# Side-chain requirements of a minibinder for the UPF0201 protein DRN14_06465

The starting design is an 88-residue minibinder set against the UPF0201 protein DRN14_06465 of Candidatus Thermoplasmatota. All structures and binding outcomes described here are computed, not measured.

Target sequence: MKMCMVKIRIRAPLWPTEDPRAVEEAIRNIFPDAVIRVGEGYVEGVSESLENLRELLRRERIRDAVREALRRCVRGDRIVFEFNKQAATVGRFSLGVGNVPLGDVEVEISGADPEEIIEYLTGKEKAKEKRSDYV

Starting binder sequence: NKKEEKEKLEKLKKELKKLVNDPNASAEEINKSAKKLMKEAYDQFGDAFHISFEYPGGPNPTPEQKKKQAEVGKEQGKRLIEEVDKQQ

Co-folded model of the target and the binder:
């Protein structure tokens, strides 16, 4: 099921020698639908789909670790975390450490209950749909 | 297997080493090679591997900007090789 009600805000610092296209690519590797804006010293985006992130967490086999981490990232009615920019440039999702000199990519997810978002991203697939796919 | 993984890393490290030591290598060439090595390092080492690496570049660089971008790229490429060596 797609999380149709979420809003995902993304922001990363852009350093003076850094190619903004690399930062855009890092963001789009995680959030392919992101609408990107490049400003002075930053790149930001807005996305409405957690689908690709959910697939990355499954493929990288990090759902349990990310579930525990995201629970600690709940702030009121939203979730705020960072992911590693360098890993994202090669298509991997990794929760970042906030003290990196180049900065990590900050993400804010709102518009749905944080526990529902976490369950969507990190929950085990439901087996019922596969039972009906018998062709 | 471990042997095939080690051989993959050695090949990619060697490729990047040639570029960071090549006076004529561009930042673009270095970035492309570094990206391959970084992807393989993340695939093999996962959580144990991390690197601070900016990809130098930008649209329409002047000759002076190209020179600086290549210098930054070579410095970071060398650090990437060192970080991969630490994990092995």
């Amino acid at each position: 099921m797609k999380m149709c009600m979420v809003k995902i805000r993304i922001r990363a610092p852009l350093w003076p020698t850094e190619d903004p296209r690399a930062v855009e690519e890092a963001i789009r590797n995680i959030f392919p639908d992101a609408v990107i804006r490049v400003g002075e010293g930053y790149v930001e985006g807005v996305s409405e789909s957690l689908e690709n992130l959910r697939e990355l967490l499954r493929r990288e086999r990090i759902r349990d670790a990310v579930r525990e981490a995201l629970r600690r990232c709940v702030r009121g009615d939203r979730i705020v975390f960072e992911f590693n920019k360098q890993a994202a440039t090669v298509g991997r999702f990794s929760l970042g450490v906030g003290n990196v000199p180049l900065g990590d990519v900050e993400v804010e997810i709102s518009g749905a209950d944080p526990e529902e978002i976490i369950e969507y991203l990190t929950g085990k697939e439901k087996a019922k749909e596969k039972r009906s796919d018998y062709v | 297997n471990k042997k095939e993984e080690k051989e993959k890393l050695e090949k990619l490290k060697k490729e990047l080493k040639k570029l960071v030591n090549d006076p004529n290598a561009s930042a673009e060439e270095i970035n492309k090679s570094a990206k391959k090595l970084m992807k393989e390092a993340y695939d093999q080492f996962g959580d144990a591997f991390h690197i601070s690496f900016e990809y130098p570049g930008g649209p329409n660089p002047t000759p002076e900007q190209k020179k600086k971008q290549a210098e930054v790229g070579k410095e970071q490429g060398k650090r990437l090789i060192e970080e991969v060596d630490k994990q092995q």

From the binder's second helix, Lys35 and Asp43 form salt bridges with target Glu25 and Arg92, while Met38, Lys39 and Tyr42 cover the target surface around Gln86, Ala87 and Val90. In the following loop, the backbones of Phe53, Tyr55 and Gly57 hydrogen-bond to target Gln86, Asp19 and Thr17, respectively. Each step mutates the current lead, initially this design.

## 1. S52A+F53L

With S52A+F53L introduced, predicted affinity for the target falls. Ala52 rests against target Leu102, which the serine only grazed, but Leu53 lacks the phenylalanine's backbone hydrogen bond to target Gln86. Binder Tyr55 also loses its hydrogen bond to target Thr89. These losses may outweigh the added packing, and the starting design remains the current lead.

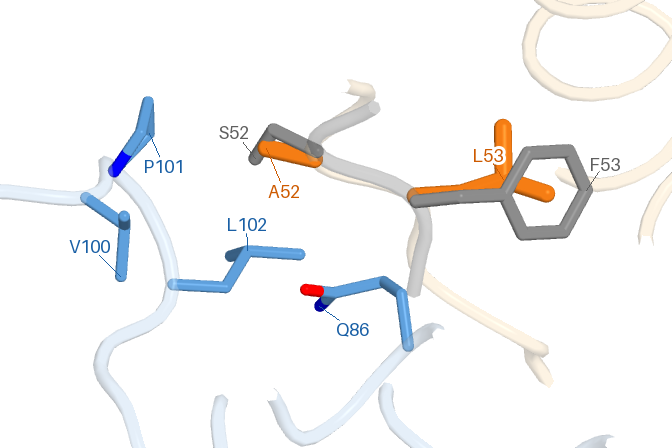
S52A+F53L near target Gln86 and Leu102, with old side chains in gray, new ones in orange and target residues in blue. Here and below, any dashes link polar atoms that lie close in one sampled model; only those that persist from model to model count as bonds in the text.

## 2. I51D+F53A

If the binder undergoes I51D+F53A, its complex is expected to form far less readily. No reliable pose emerges. The loop trades an isoleucine lying against target Gln86 for a charged group and loses its neighboring aromatic ring, and either change could unsettle it.

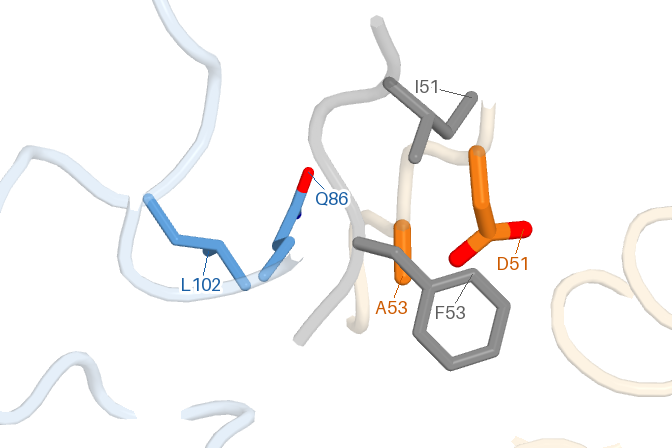
I51D+F53A beside target Gln86 and Leu102.

## 3. K35M+F53L

Introduced into this binder, K35M+F53L is a severe setback for predicted binding, leaving the pose uncertain. Methionine cannot reproduce the lysine's salt bridge with target Glu25. Since Leu53 still allows a pose in step 1, losing that charge plausibly contributes.

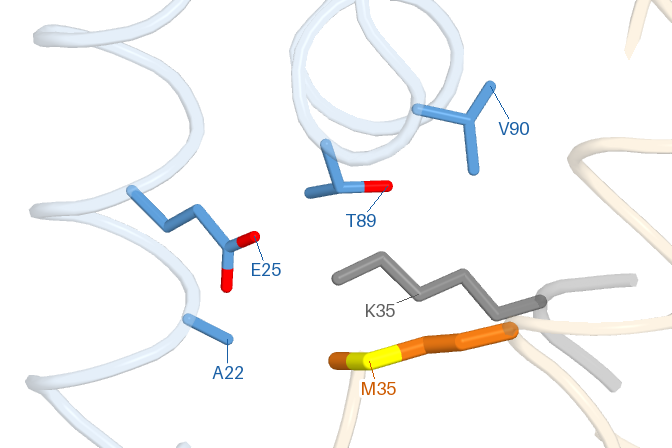
K35M near target Ala22, Glu25, Thr89 and Val90.

## 4. Y42L+Q76E

In the Y42L+Q76E variant, the binder's modelled hold on the target is stronger. Leu42, in the second helix, keeps the tyrosine's contacts with target Ala87 and Arg92, gives up those with Gln86 and Val90, and hydrogen-bonds through its backbone to Arg92. Binder Met38 now reaches target Ala87, and Phe53 settles against target Gln86, suggesting a favorable repacking. Position 76, in the third helix, makes no lasting target contact with either residue. The pair becomes the current lead.

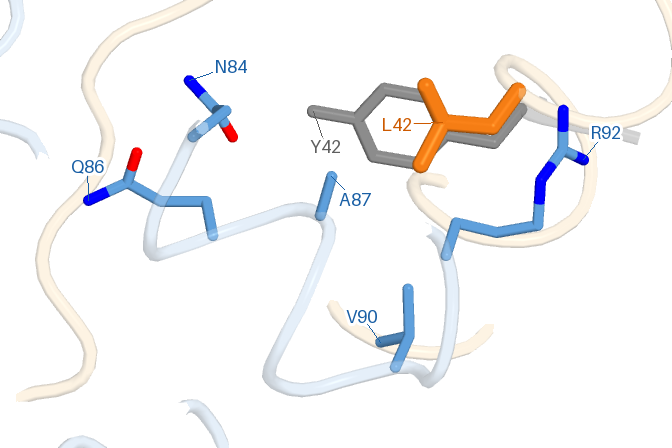
Y42L among target Gln86, Ala87, Val90 and Arg92.

## 5. K39E+S52E

With K39E+S52E introduced, predicted affinity drops sharply and no dependable pose is found. Binder Lys39 lies against target Val90, and Ser52 skims target Gln86 and Leu102. Carboxylates probably suit these partly nonpolar surroundings poorly.

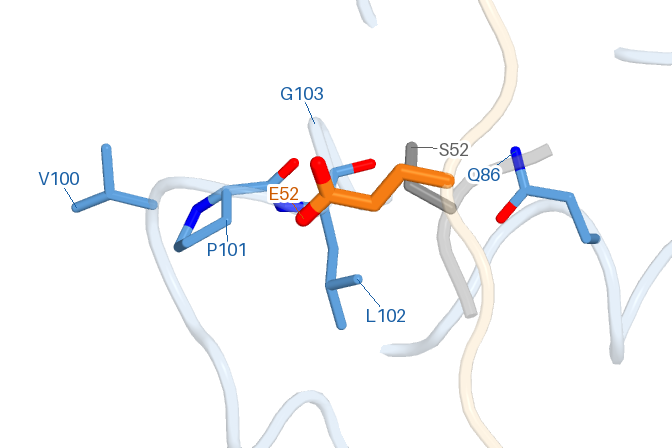
S52E, overlaid on the earlier pose, near target Gln86, Pro101 and Leu102.

## 6. D43K+K68L

If the binder undergoes D43K+K68L, the complex is predicted to form much less readily, with no clear docking arrangement. Lys43 puts a positive charge where aspartate pairs with target Arg92. Repulsion is the likelier cause, since binder Lys68, in the third helix, only brushes target Thr17.

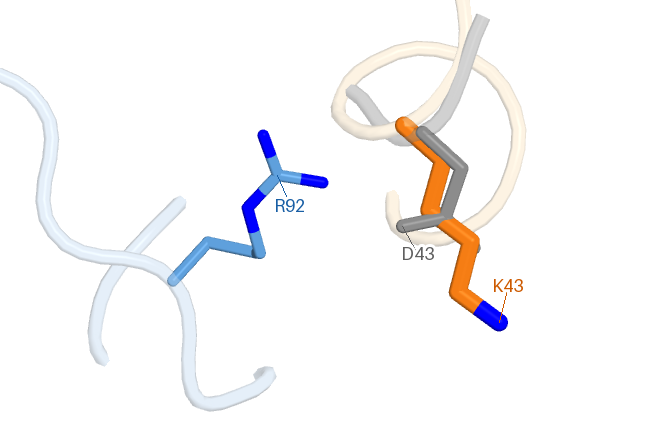
D43K, overlaid on the earlier pose, beside target Arg92.

## 7. M38F+L42Y

Introduced into the current lead, M38F+L42Y improves predicted binding. Phe38 covers the same target residues as methionine, Gln86, Ala87 and Val90, and its rigid ring may fill that surface better. The restored Tyr42 contacts target Ala87 and Arg92, without the leucine's backbone hydrogen bond. Binder Asp47 gains a hydrogen bond to target Ser94, and Pro56 meets target Thr17. Both mutations are carried forward, so leucine is not required at position 42.

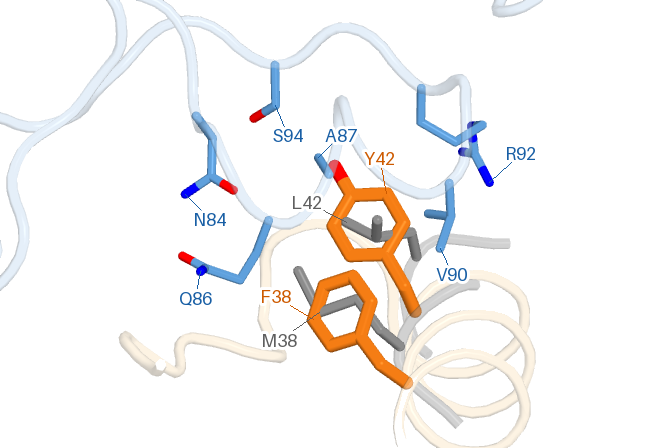
M38F+L42Y against target Gln86, Ala87, Val90 and Arg92.

## 8. I51L+E54F

In the I51L+E54F variant, the predicted hold on the target is weaker. Loop position 51 stays at the fringe of target Gln86. Phe54 removes a negative charge near target Glu18 and adds contact with target Leu102, but forfeits the glutamate's hydrogen bonds to target Thr17 and the Glu18 backbone. The ring apparently does not compensate, although Leu51 may share responsibility. Neither is retained.

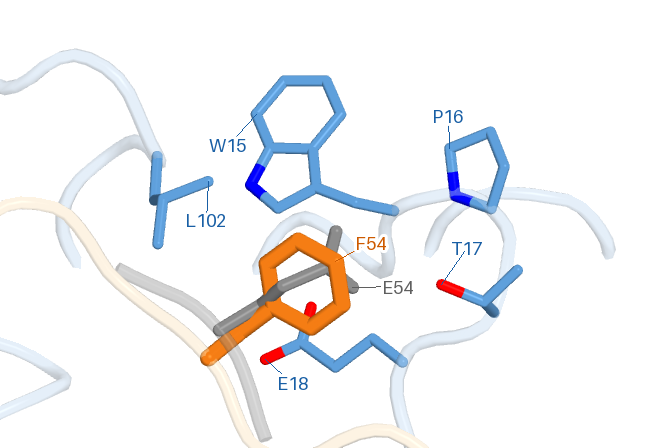
E54F beside target Thr17, Glu18 and Leu102.

## 9. E28M+D43H

With E28M+D43H introduced, computed affinity falls steeply and the pose becomes unreliable. Binder Glu28 has no persistent target contact, whereas the largely neutral His43 cannot replace the salt bridge to target Arg92. Together with step 6, this suggests a need for negative charge at position 43.

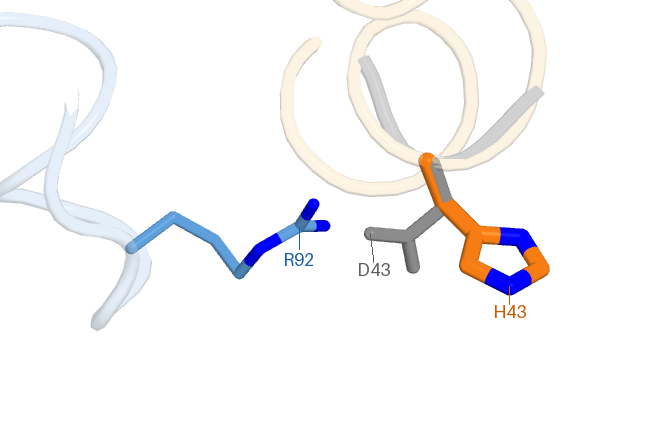
D43H, overlaid on the earlier pose, beside target Arg92.

## 10. S52F+Y55A

If the binder undergoes S52F+Y55A, its complex is expected to form far less readily, and its placement is unresolved. Binder Ser52 touches target Pro101 and hydrogen-bonds to the target Leu102 backbone, a space that phenylalanine may overfill. Ala55 removes the ring that covers target Ala22 and Thr89.

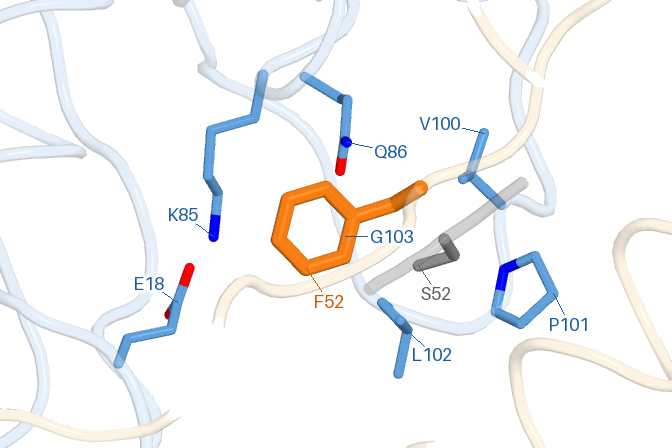
S52F near target Gln86, Val100, Pro101 and Leu102.

## 11. F38L+E76N

Introduced into the current lead, F38L+E76N is a major setback for predicted binding. Leu38 retains target Gln86 but no longer reaches Ala87 or Val90, while Asn76 loses a marginal contact with target Leu102. The hydrogen bond from binder Asp47 to target Ser94 also disappears. Reduced coverage at position 38 is a plausible cause, though it is not tested alone.

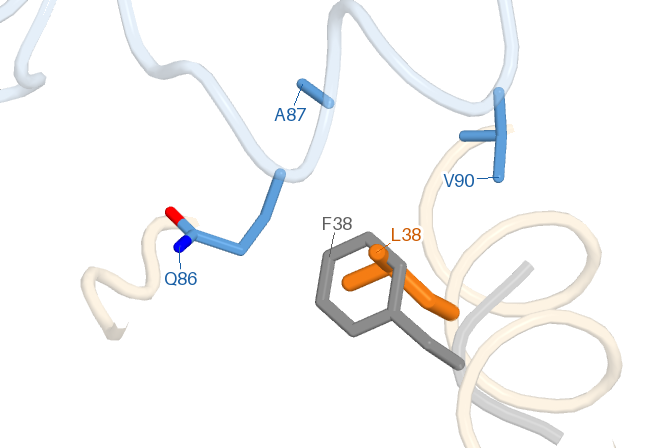
F38L facing target Gln86, Ala87 and Val90.

## 12. I51M+E54I

In the I51M+E54I variant, the binder's predicted hold is stronger. Met51 remains peripheral to target Gln86. Ile54 gives up the glutamate's hydrogen bonds and its like-charge proximity to target Glu18, lying instead against target Trp15 and Glu18. Phe54 also removes the charge in step 8, so the difference may reflect isoleucine's compact shape or the accompanying methionine. This variant becomes the current lead.

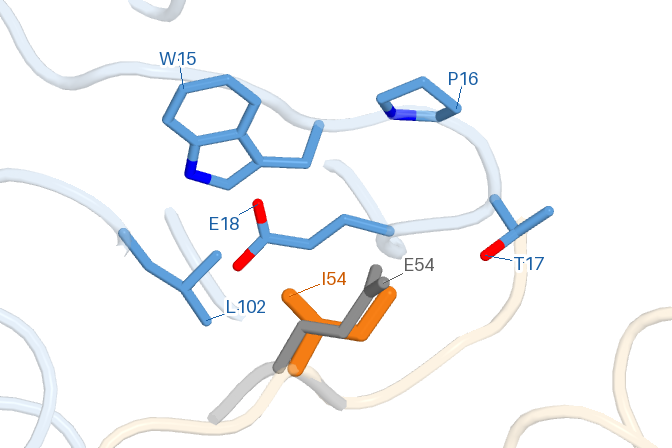
E54I beside target Trp15, Thr17 and Glu18.

## 13. K39R+F53P

With K39R+F53P introduced, predicted affinity falls markedly and no trustworthy pose remains. Arginine preserves the charge beside target Val90. Proline, however, lacks both an amide hydrogen and an aromatic ring, so it could disrupt the backbone hydrogen bond and packing that binder Phe53 makes with target Gln86.

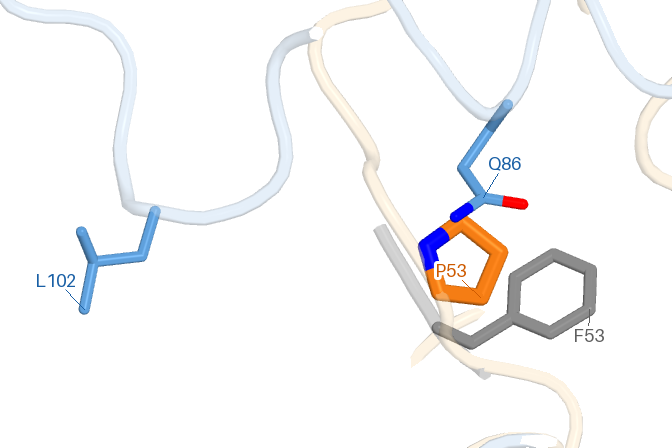
F53P near target Gln86 and Leu102.

## 14. Y42R+Y55M

If the binder undergoes Y42R+Y55M, the complex is predicted to form much less readily, without a well-defined pose. Arg42 brings positive charge next to target Arg92, and Met55 replaces the flat ring over target Ala22 and Thr89 with a flexible chain. Either could account for the decline.

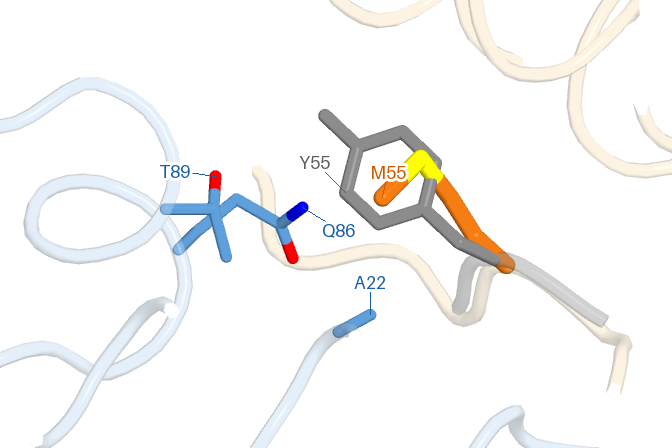
Y55M, overlaid on the earlier pose, near target Ala22, Gln86 and Thr89.

## 15. K39R+S52A

Introduced into the current lead, K39R+S52A is a large setback for predicted binding. Yet Arg39 keeps the contact with target Val90 and adds a hydrogen bond to its backbone, while Ala52 touches target Pro101 as well as Leu102. The contacts do not explain this result.

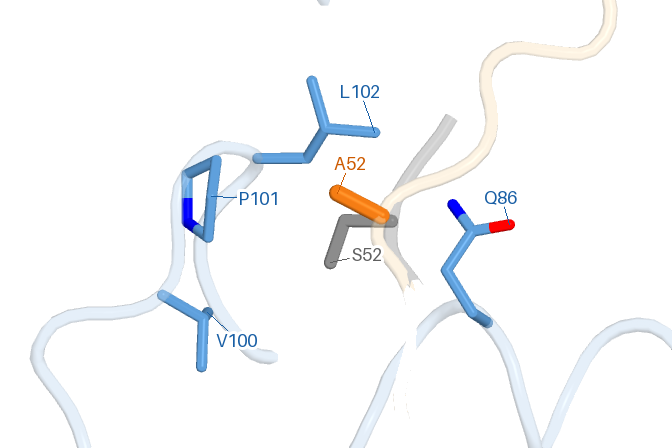
S52A near target Gln86, Pro101 and Leu102.

## 16. P56Y+G57K

In the P56Y+G57K variant, the modelled hold is far weaker and the binder cannot be placed reliably. Binder Pro56 rests on target Thr17, and Gly57 pairs with that residue's backbone. Proline's rigidity and glycine's conformational freedom probably shape the loop in a way these larger residues cannot.

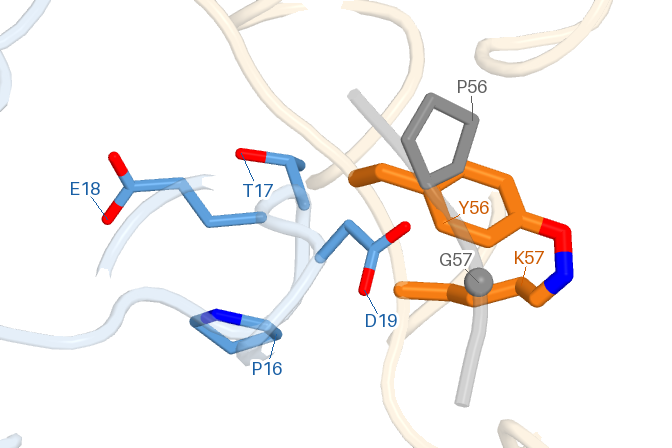
P56Y+G57K along target Pro16, Thr17, Glu18 and Asp19.

## What the predictions favor

The best design is that of step 12, which differs from the start by M38F+I51M+E54I+Q76E. Its predicted binding is far better, and its interface is modelled with confidence.

Final binder sequence: NKKEEKEKLEKLKKELKKLVNDPNASAEEINKSAKKLFKEAYDQFGDAFHMSFIYPGGPNPTPEQKKKQAEVGKEEGKRLIEEVDKQQ

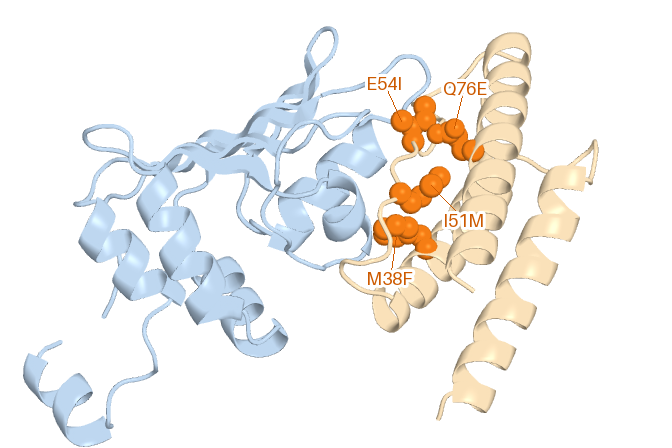
The final complex, with the target in pale blue, the binder in pale orange and side chains that differ from the start as orange spheres.

Because mutations come in pairs, individual preferences remain inferences. On the binder's second helix, the predictions favor Lys35 opposite target Glu25 and Asp43 opposite target Arg92. Between them, they favor Phe38 over target Gln86 and Val90, Lys39 against Val90, and tyrosine or leucine at position 42 against target Ala87 and Arg92.

In the binder's loop, they favor serine at 52, aromatic rings at 53 and 55, and isoleucine at 54 beside target Trp15 and Glu18, accompanied by Met51. Pro56 and Gly57 complete a segment whose backbone bonds to target Gln86, Asp19 and Thr17. They disfavor positive charge facing target Arg92, loss of either salt bridge, acidic residues at binder positions 39, 51 or 52, proline at 53, and bulky replacements at 52, 56 or 57.